The target is the ParE toxin of a type II toxin-antitoxin system, parDE, from an uncultured archaeon.

Target sequence: MVNFEVLIDEDAQKFLDNLPEKNQENVRSKLMLLEEDPFPGPGGNKELLNPKQKKLYRLHISRNYTAFYHIFSEEKTVRILWLGHIGQAHNLYGRFKN

Starting minibinder: NIIIEKYNEFASAAKKGDPEAKEVGEELKRLLREKLKKPEKEEYVRSFEYFVDNAIKSDGDELEDRLNDQKDFLEDILQ

Folding the sequences together gives this model.
Amino acid sequence: MVNFEVLIDEDAQKFLDNLPEKNQENVRSKLMLLEEDPFPGPGGNKELLNPKQKKLYRLHISRNYTAFYHIFSEEKTVRILWLGHIGQAHNLYGRFKN
Amino acid sequence: NIIIEKYNEFASAAKKGDPEAKEVGEELKRLLREKLKKPEKEEYVRSFEYFVDNAIKSDGDELEDRLNDQKDFLEDILQ
């Protein structure tokens, strides 16, 4: 039984679809771990980035990829807002934090 | 702010791969937990503690990026 449903927003899905098949499989498997526990834990790959009302979380995938997501606890839903290379993440942090 | 100063010390040690990063990280976690004892802050403190433990195992651009984000987060939760 999973605790959360992971929904991948359109932009994140497009990025995922354009990866080589092996990389897609790895990224998908890491995203699916959020179904069981989307909160930061001992593995250290999930971080809370914004303590404001709509909390923003970050998932590190391998050494190259990052996902930003929200958790909707009442709906038991995790929404993946963005997925991309870590270098591209620098440009988007301000959009989500501001 | 003593916690921010300790964080900068932690960040510098972690980026260099300095073995003292672990000891500095432990002191940083202790200071933060003492400062932020409220139940509503517990998630923030735990998240930060997990980051500190993991950052010691990270390097390169990933580490630098995470250290920048977590400094901003730390500043926000200390207000």

Every structure and binding outcome here comes from computational prediction, not from measurement.

## Round 1: Lys41Leu

Lys41, in the binder's third helix, has no steady contact with the target. If it becomes leucine, the binder is predicted to bind far better, and this variant becomes the current lead.

Leu41 packs against the target's Pro51, and nearby binder residues Glu43 and Ser47 gain packing, although some backbone hydrogen bonds disappear. A proline ring offers a nonpolar surface, which probably suits leucine better than a flexible, charged lysine.

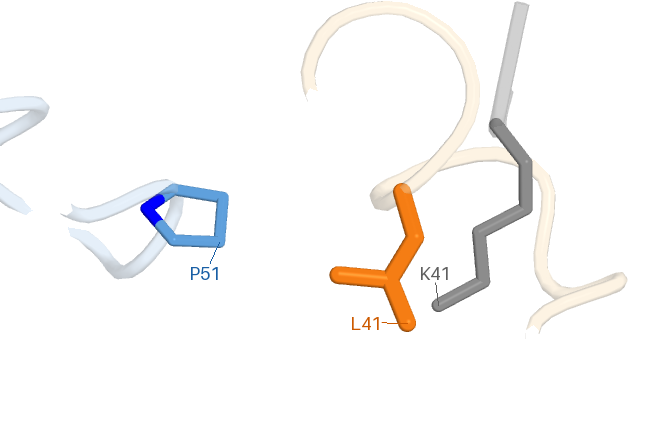
Lys41Leu beside the target's Pro51, with the old side chain in gray, the new one in orange and target residues in blue. These views use one predicted model apiece and draw its polar contacts as dashes; the description keeps to bonds found in a majority of the models.

## Round 2: Phe73Trp

Phe73, in the binder's fourth helix, lies against the target's Leu49, Asn50, Leu56, Tyr93 and Lys97. Phe73Trp appears to improve predicted binding and is carried forward.

Tryptophan keeps those neighbors and also reaches Phe96, while the binder's Asp76 gains a hydrogen bond to the target's Tyr93. The larger ring likely fills this mostly hydrophobic patch more completely.

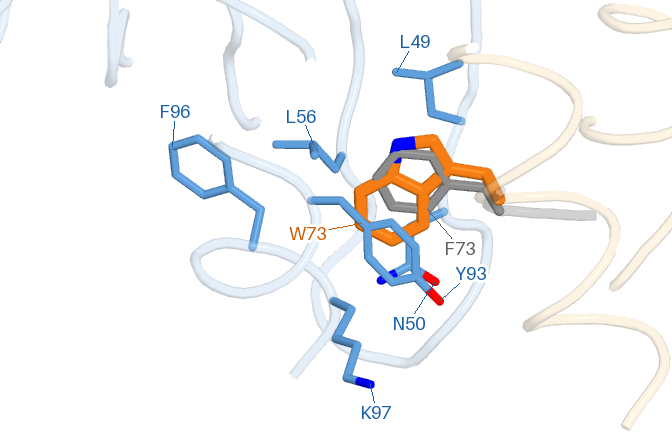
Phe73Trp among the target's Leu49, Asn50, Leu56, Tyr93, Phe96 and Lys97.

## Round 3: Tyr44Ile

The binder's Tyr44, in helix 3, rests on the target's Leu48 and Pro51. With Tyr44Ile, the predicted binding outlook is strongly negative, so tyrosine stays.

Isoleucine still touches both residues and adds Asn50, but the binder's Trp73 loses the target's Asn50, Leu56 and Phe96. A short, branched side chain may seat the binder differently than a broad ring does, with costs felt a helix away.

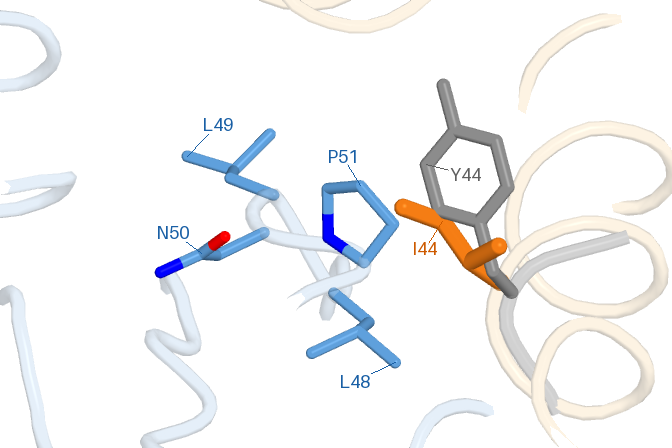
Tyr44Ile with the target's Leu48, Leu49, Asn50 and Pro51.

## Round 4: Ser47Trp, Asn54Arg and Asp59Glu

The binder's Ser47 sits against the target's Pro40 and Leu48, hydrogen bonding to the Leu48 backbone. Further along the binder, Asn54 meets the target's Pro42 and Gly44, and Asp59, in a loop, forms a salt bridge with its Arg63. What these swaps do to predicted binding is reduce it sharply, and they are dropped.

The variant has no reliable placement on the target. Tryptophan may not fit where serine sits so close to the backbone, but any of the three could be responsible.

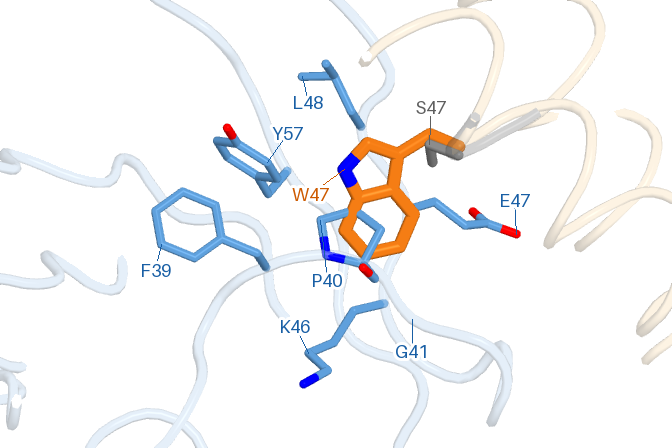
Ser47Trp laid onto the earlier design's pose, near the target's Pro40, Glu47 and Leu48.

## Round 5: Glu62Tyr

Glu62, in the binder's helix 4, packs against the target's Arg63 and forms a salt bridge with it. According to the prediction, Glu62Tyr binds far worse than the current lead.

Tyrosine touches Arg63 and Ile86 but cannot pair charges, and the binder's Asp65 also loses its salt bridge to the target's Arg58. Extra packing seems a poor trade for an acid beside these arginines.

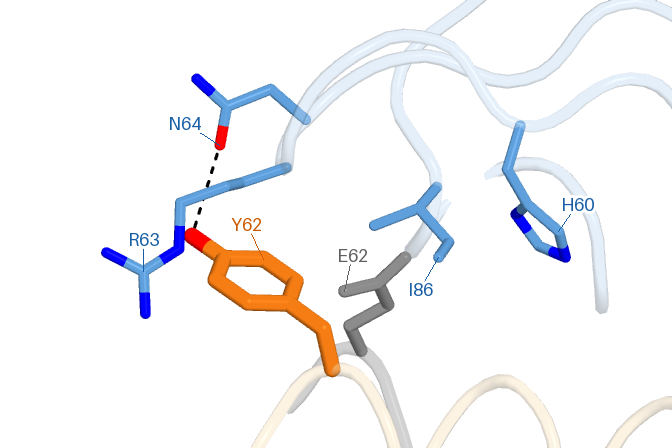
Glu62Tyr near the target's His60, Arg63 and Ile86.

## Round 6: Phe51Tyr, Ser58Asp and Asp76Glu

The binder's Phe51 and Ser58 only graze the target's Glu47 and Arg63, respectively. Its Asp76, in helix 4, pairs with the target's Lys52 and hydrogen bonds to Tyr93. If all three are swapped, the binder is expected to bind worse, so the current lead stands.

Tyr51 remains marginal and Asp58 finds no steady partner. The longer Glu76 leaves Lys52 and Tyr93 for a salt bridge with Lys97. That exchange may be unfavorable, though its effect is not isolated.

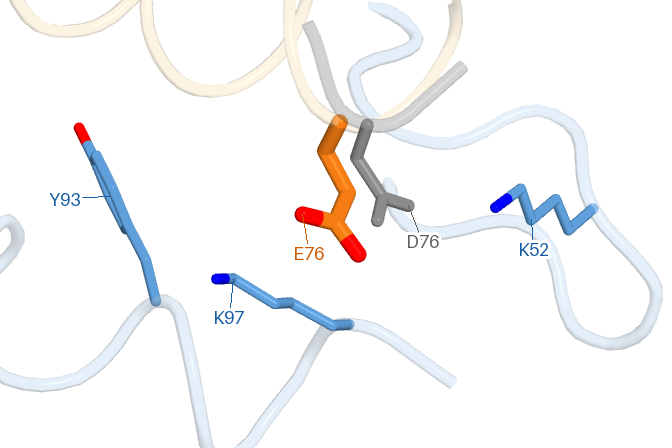
Asp76Glu with the target's Lys52, Tyr93 and Lys97.

## Round 7: Tyr44Asp, Ser47Tyr and Tyr50Asn

These swaps run along one face of the binder's helix 3. Tyr44 covers the target's Leu48 and Pro51, Ser47 meets its Pro40 and Leu48, and Tyr50 lies over its Pro40, Gly41 and Pro42. The combination appears to impair predicted binding severely and is set aside.

No dependable complex emerges. Removing two aromatic rings while crowding the serine site plausibly spoils the fit of the whole face.

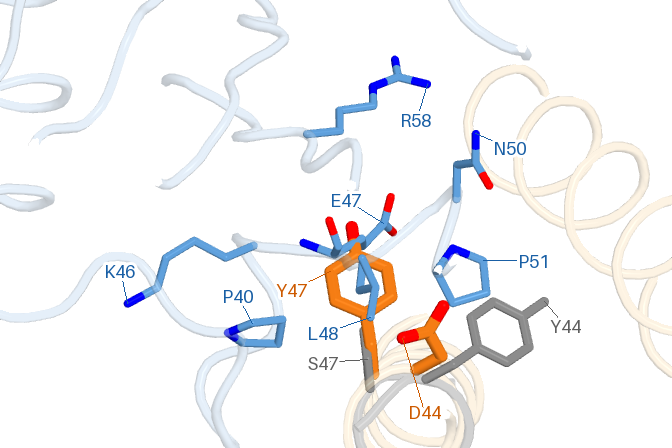
Ser47Tyr and Tyr44Asp overlaid on the earlier pose, near the target's Pro40, Leu48 and Pro51.

## Round 8: Phe51His, Arg66Lys and Asp69Ser

The binder's Phe51 brushes the target's Glu47. In helix 4, Arg66 forms a salt bridge with that glutamate and hydrogen bonds to the target's His60 and Gly44 backbone. The binder's Asp69 pairs with the target's Arg58 but also sits near the like-charged Glu47. For this set, the predicted binding outlook is negative, and none of it is kept.

His51 hydrogen bonds to Glu47, and Ser69 to Arg58. Lys66 keeps the salt bridge but loses the hydrogen bond to His60. Lysine may be an incomplete substitute for arginine's branched tip, although the other swaps could matter as much.

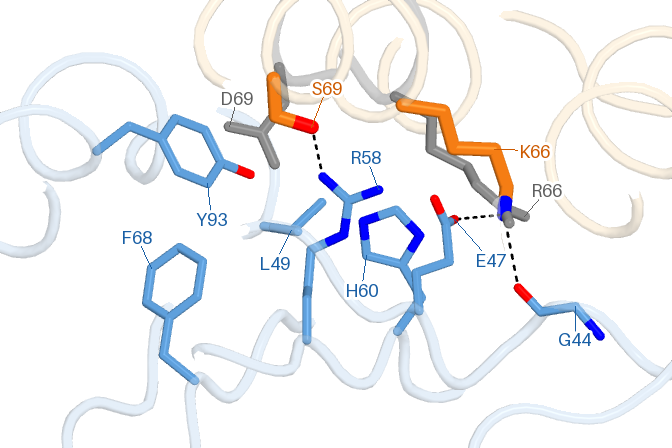
Arg66Lys and Asp69Ser with the target's Gly44, Glu47, Arg58, His60 and Tyr93.

## Round 9: Glu43Asn

Glu43, in the binder's helix 3, packs on the target's Leu48 and Tyr57, hydrogen bonds to Tyr57 and forms a salt bridge with Lys55. What Glu43Asn does to binding, relative to the current lead, is weaken it in the model.

Asparagine makes only glancing contact with Leu48. Shorter and uncharged, it apparently lacks both the reach and the charge this site favors.

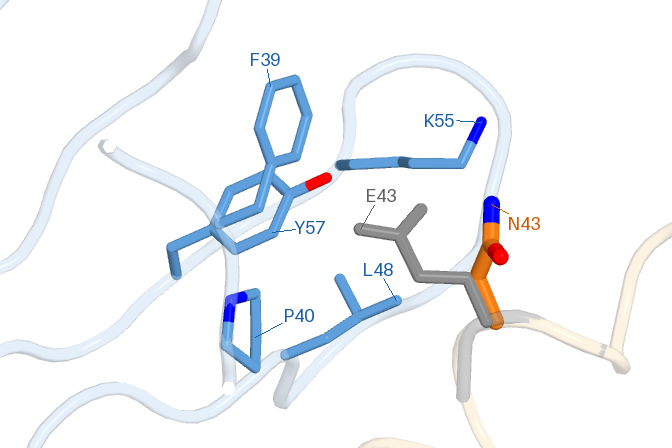
Glu43Asn near the target's Leu48, Lys55 and Tyr57.

## Round 10: Tyr50Asn

This swap now comes alone, replacing the binder's ring that covers the target's Pro40, Gly41 and Pro42 loop. According to the prediction, Tyr50Asn binds worse than the current lead.

Asparagine hydrogen bonds to the Gly41 backbone but gives up the packing. Prolines and glycine present a shallow surface, which an aromatic ring probably covers better than a small amide.

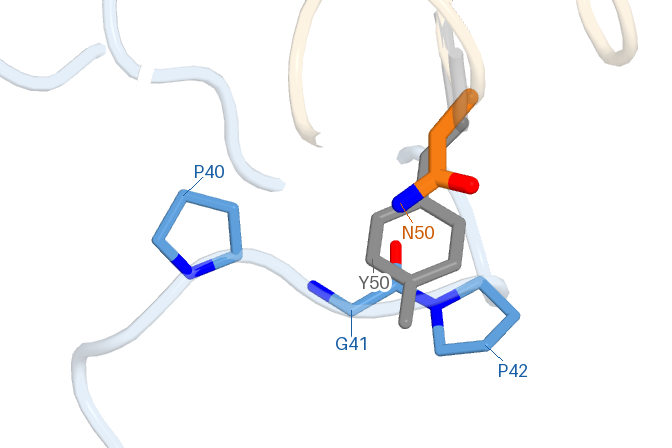
Tyr50Asn against the target's Pro40, Gly41 and Pro42.

## Round 11: Tyr50Met

The binder's Tyr50, on the same target loop, is now swapped for methionine. If this change is made, the binder is predicted to bind worse, so tyrosine remains.

Methionine touches the same residues, yet the binder's Asn54 loses its hydrogen bond to the target's Pro42. As with asparagine, the salt bridge from the binder's Asp65 to the target's Arg58 also goes. Together, the two rounds suggest that a flat, rigid ring matters beyond simple hydrophobicity.

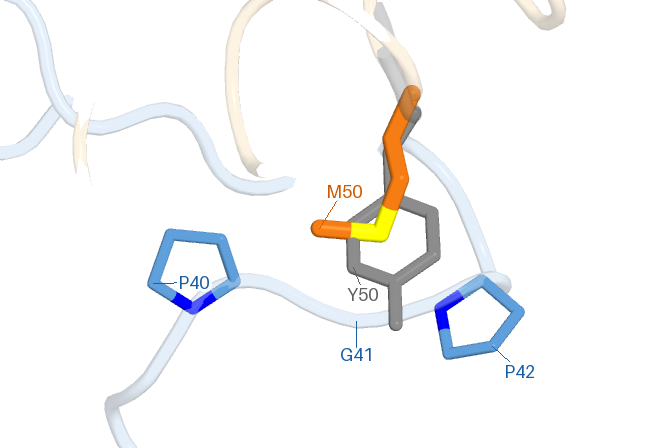
Tyr50Met against the target's Pro40, Gly41 and Pro42.

## Round 12: Arg66Trp

The binder's Arg66 ties together the target's Gly44 backbone, Glu47 and His60. Arg66Trp appears to impair predicted binding greatly and is not kept.

Tryptophan packs against and hydrogen bonds to Glu47 and His60, but the salt bridge and the Gly44 bond are gone. The binder's Asp65 also parts from the target's Arg58. This polar site likely needs a positive charge more than bulk.

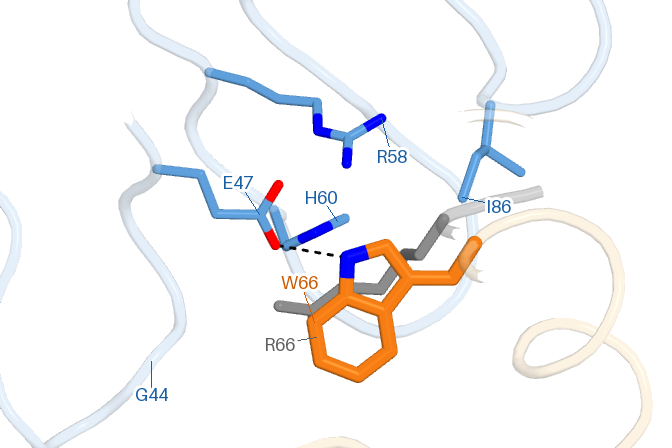
Arg66Trp with the target's Gly44, Glu47, Arg58 and His60.

## Round 13: Glu62Arg

This swap reverses the charge of the binder's Glu62, a partner of the target's Arg63. The predicted binding outlook is strongly negative, leaving the current lead unchanged.

Arg62 reaches the Arg63 backbone and Ile86, but its own salt bridge is gone, as are those of the binder's Asp59 and Asp65. As with tyrosine, losing the acid probably unsettles the local charge network, and repulsion may add to the cost.

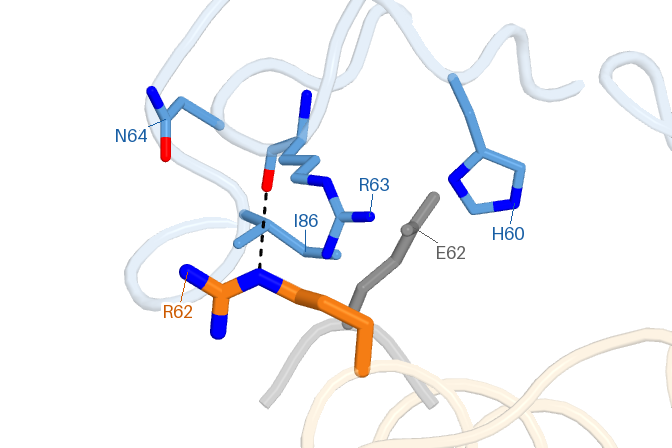
Glu62Arg near the target's His60, Arg63 and Ile86.

## Round 14: Glu20Arg, Asp69Ala and Asp72Ile

Glu20, in the binder's helix 2, has no steady target contact. In helix 4, Asp69 lies between the target's oppositely charged Arg58 and Glu47, while Asp72 rests on its Tyr93. What this trio does to predicted binding is improve it, and all three swaps enter the current lead.

Arg20 stays out of contact. Ala69 only skims the target, giving up a salt bridge but also a likely repulsion. Ile72 packs against Ala89, His90 and Tyr93 on a target helix, and the binder's Trp73 trades Phe96 and Lys97 for Ala89. Better nonpolar packing and relief of charge strain are both plausible, but no single swap can be credited.

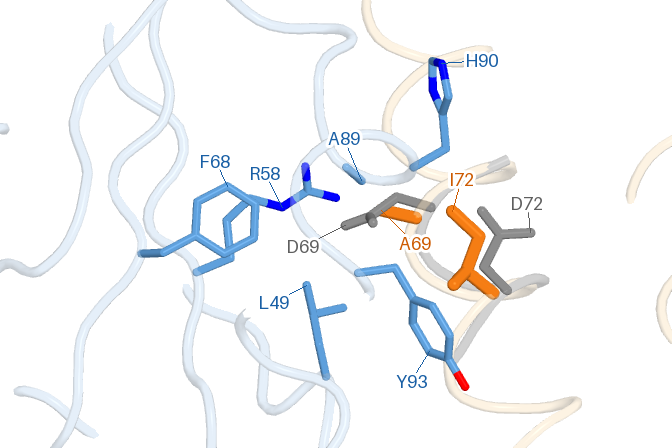
Asp69Ala and Asp72Ile with the target's Leu49, Arg58, Ala89, His90 and Tyr93.

## Round 15: Asp65His, Asp76Phe and Ile77Phe

Along the binder's helix 4, Asp65 engages the target's Arg58, Ile86 and Gly87, Asp76 engages its Lys52 and Tyr93, and Ile77 touches its Pro51. According to the prediction, the triple variant binds far worse than the current lead.

Its position on the target is too uncertain to read contacts from. Removing two salt-bridging acids while adding bulky rings could cost both charge pairing and fit.

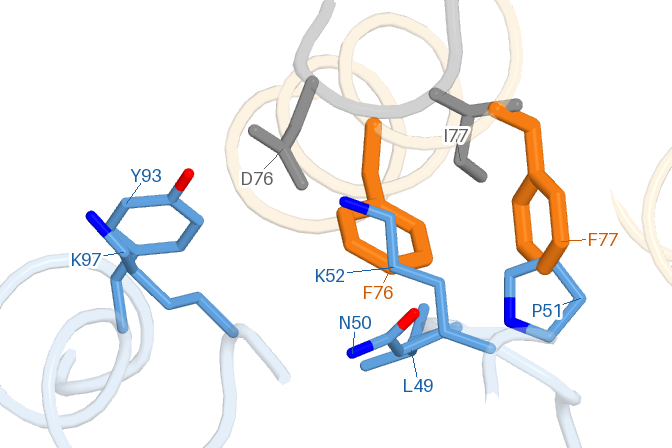
Asp76Phe and Ile77Phe superimposed on the earlier pose, near the target's Pro51, Lys52 and Tyr93.

## Round 16: Glu62Arg on the updated lead

The binder's Glu62 still pairs with the target's Arg63 after the round 14 changes. If arginine replaces it here, predicted binding is again far worse, and glutamate stays.

Arg62 merely skirts the target, and the binder's Ile72 and Trp73 both lose the target's Ala89. The same result in two backgrounds strengthens the case for a negative charge here.

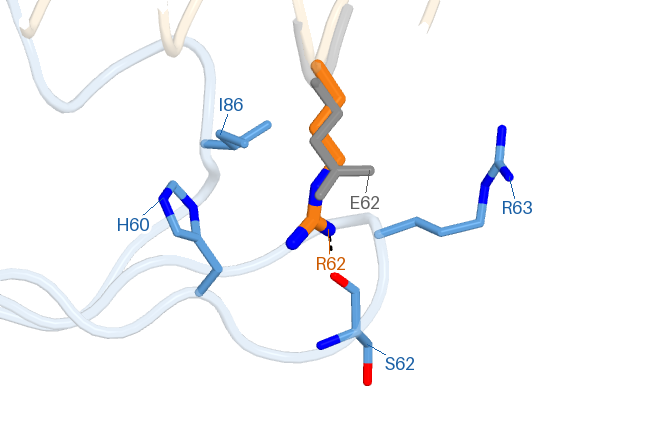
Glu62Arg beside the target's His60, Ser62, Arg63 and Ile86.

## Round 17: Tyr44Gly

This swap removes the binder side chain that rests on the target's Leu48 and Pro51. Tyr44Gly appears to damage predicted binding badly and is discarded.

The model finds no convincing way to dock the variant. Glycine offers little to pack with and can destabilize a helix. Since isoleucine also fared poorly, the ring itself seems important.

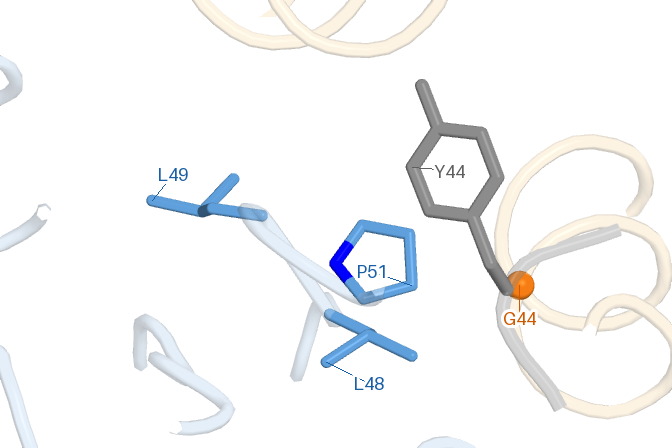
Tyr44Gly with the target's Leu48, Leu49 and Pro51.

## Round 18: Glu43Leu, Asp59Glu and Ala69Ile

The binder's Glu43 engages the target's Leu48, Lys55 and Tyr57, its Asp59 pairs with the target's Arg63, and its Ala69 lightly touches the target's Leu49, Arg58 and Ala89. The predicted binding outlook for these swaps is strongly negative, so the current lead holds.

Leu43 keeps only Leu48, and Glu59 loses the salt bridge. Ile69 packs more extensively, but the binder's Asp65 separates from the target's Arg58, and Ile72 and Trp73 from its Ala89. Lost charge pairs and crowding may both contribute.

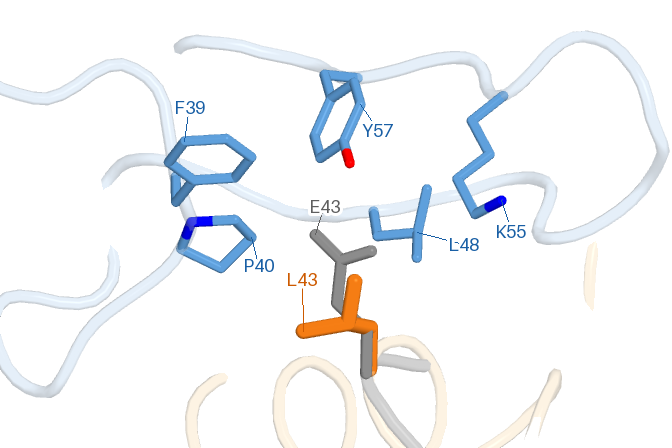
Glu43Leu near the target's Leu48, Lys55 and Tyr57.

## Round 19: Tyr44Arg, Tyr50Gln and Gln70Arg

The binder's Tyr44 and Tyr50 cover the target's Pro51 and Pro40 regions, while Gln70, in helix 4, grazes the target's Glu47, Leu48 and Leu49. What this variant does to predicted binding is reduce it drastically, and it is dropped.

No trustworthy binding arrangement results. That fits the earlier losses at each tyrosine, though it says little about Gln70Arg alone.

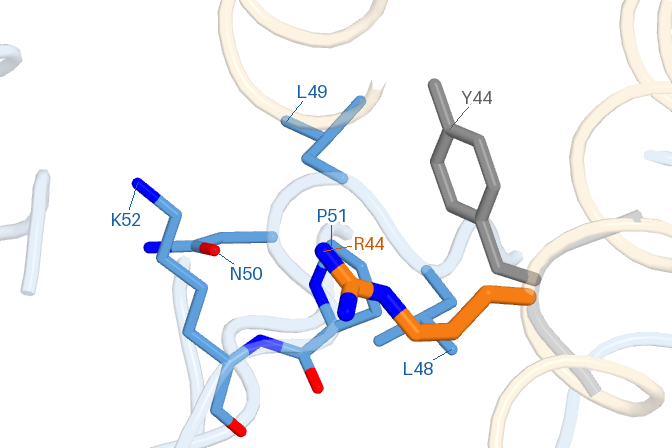
Tyr44Arg placed on the earlier design's pose, near the target's Leu48, Pro51 and Lys52.

## The final design

The best design is the one from round 14, carrying Glu20Arg, Lys41Leu, Asp69Ala, Asp72Ile and Phe73Trp. It is predicted to bind far better than the starting binder, with a confidently modelled interface.

Final sequence: NIIIEKYNEFASAAKKGDPRAKEVGEELKRLLREKLKKPELEEYVRSFEYFVDNAIKSDGDELEDRLNAQKIWLEDILQ

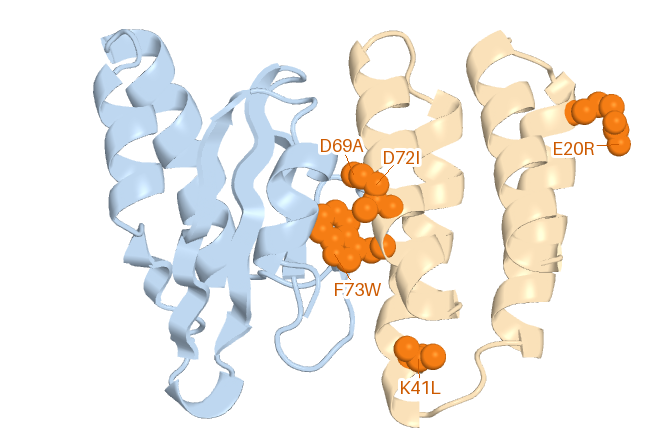
The final complex, with the target in pale blue, the binder in pale orange and side chains that differ from the start as orange spheres.

## What this target wants

The predictions favor nonpolar packing from the binder's helices 3 and 4. Leu41 and Tyr44 meet the target's Pro51, Tyr50 covers its Pro40 to Pro42 loop, and Trp73 lies against its Leu49, Leu56 and Tyr93. Isoleucine at binder position 72 and alanine at 69 are favored as part of a combined change. A small residue at binder position 47 also looks prudent, although larger ones were tried only alongside other swaps.

Around that packing, the predictions favor matched charges: the binder's Glu43 with the target's Lys55, Glu62 with Arg63, and Arg66 with Glu47. The binder's Asp59, Asp65 and Asp76 add salt bridges to the target's Arg63, Arg58 and Lys52, with less direct evidence for each.

They disfavor replacing either interface tyrosine with a nonaromatic residue, shortening and neutralizing Glu43, or trading the charges at binder positions 62 and 66 for bulk. The modelled gains come from adding nonpolar contact while leaving those rings and charge pairs in place.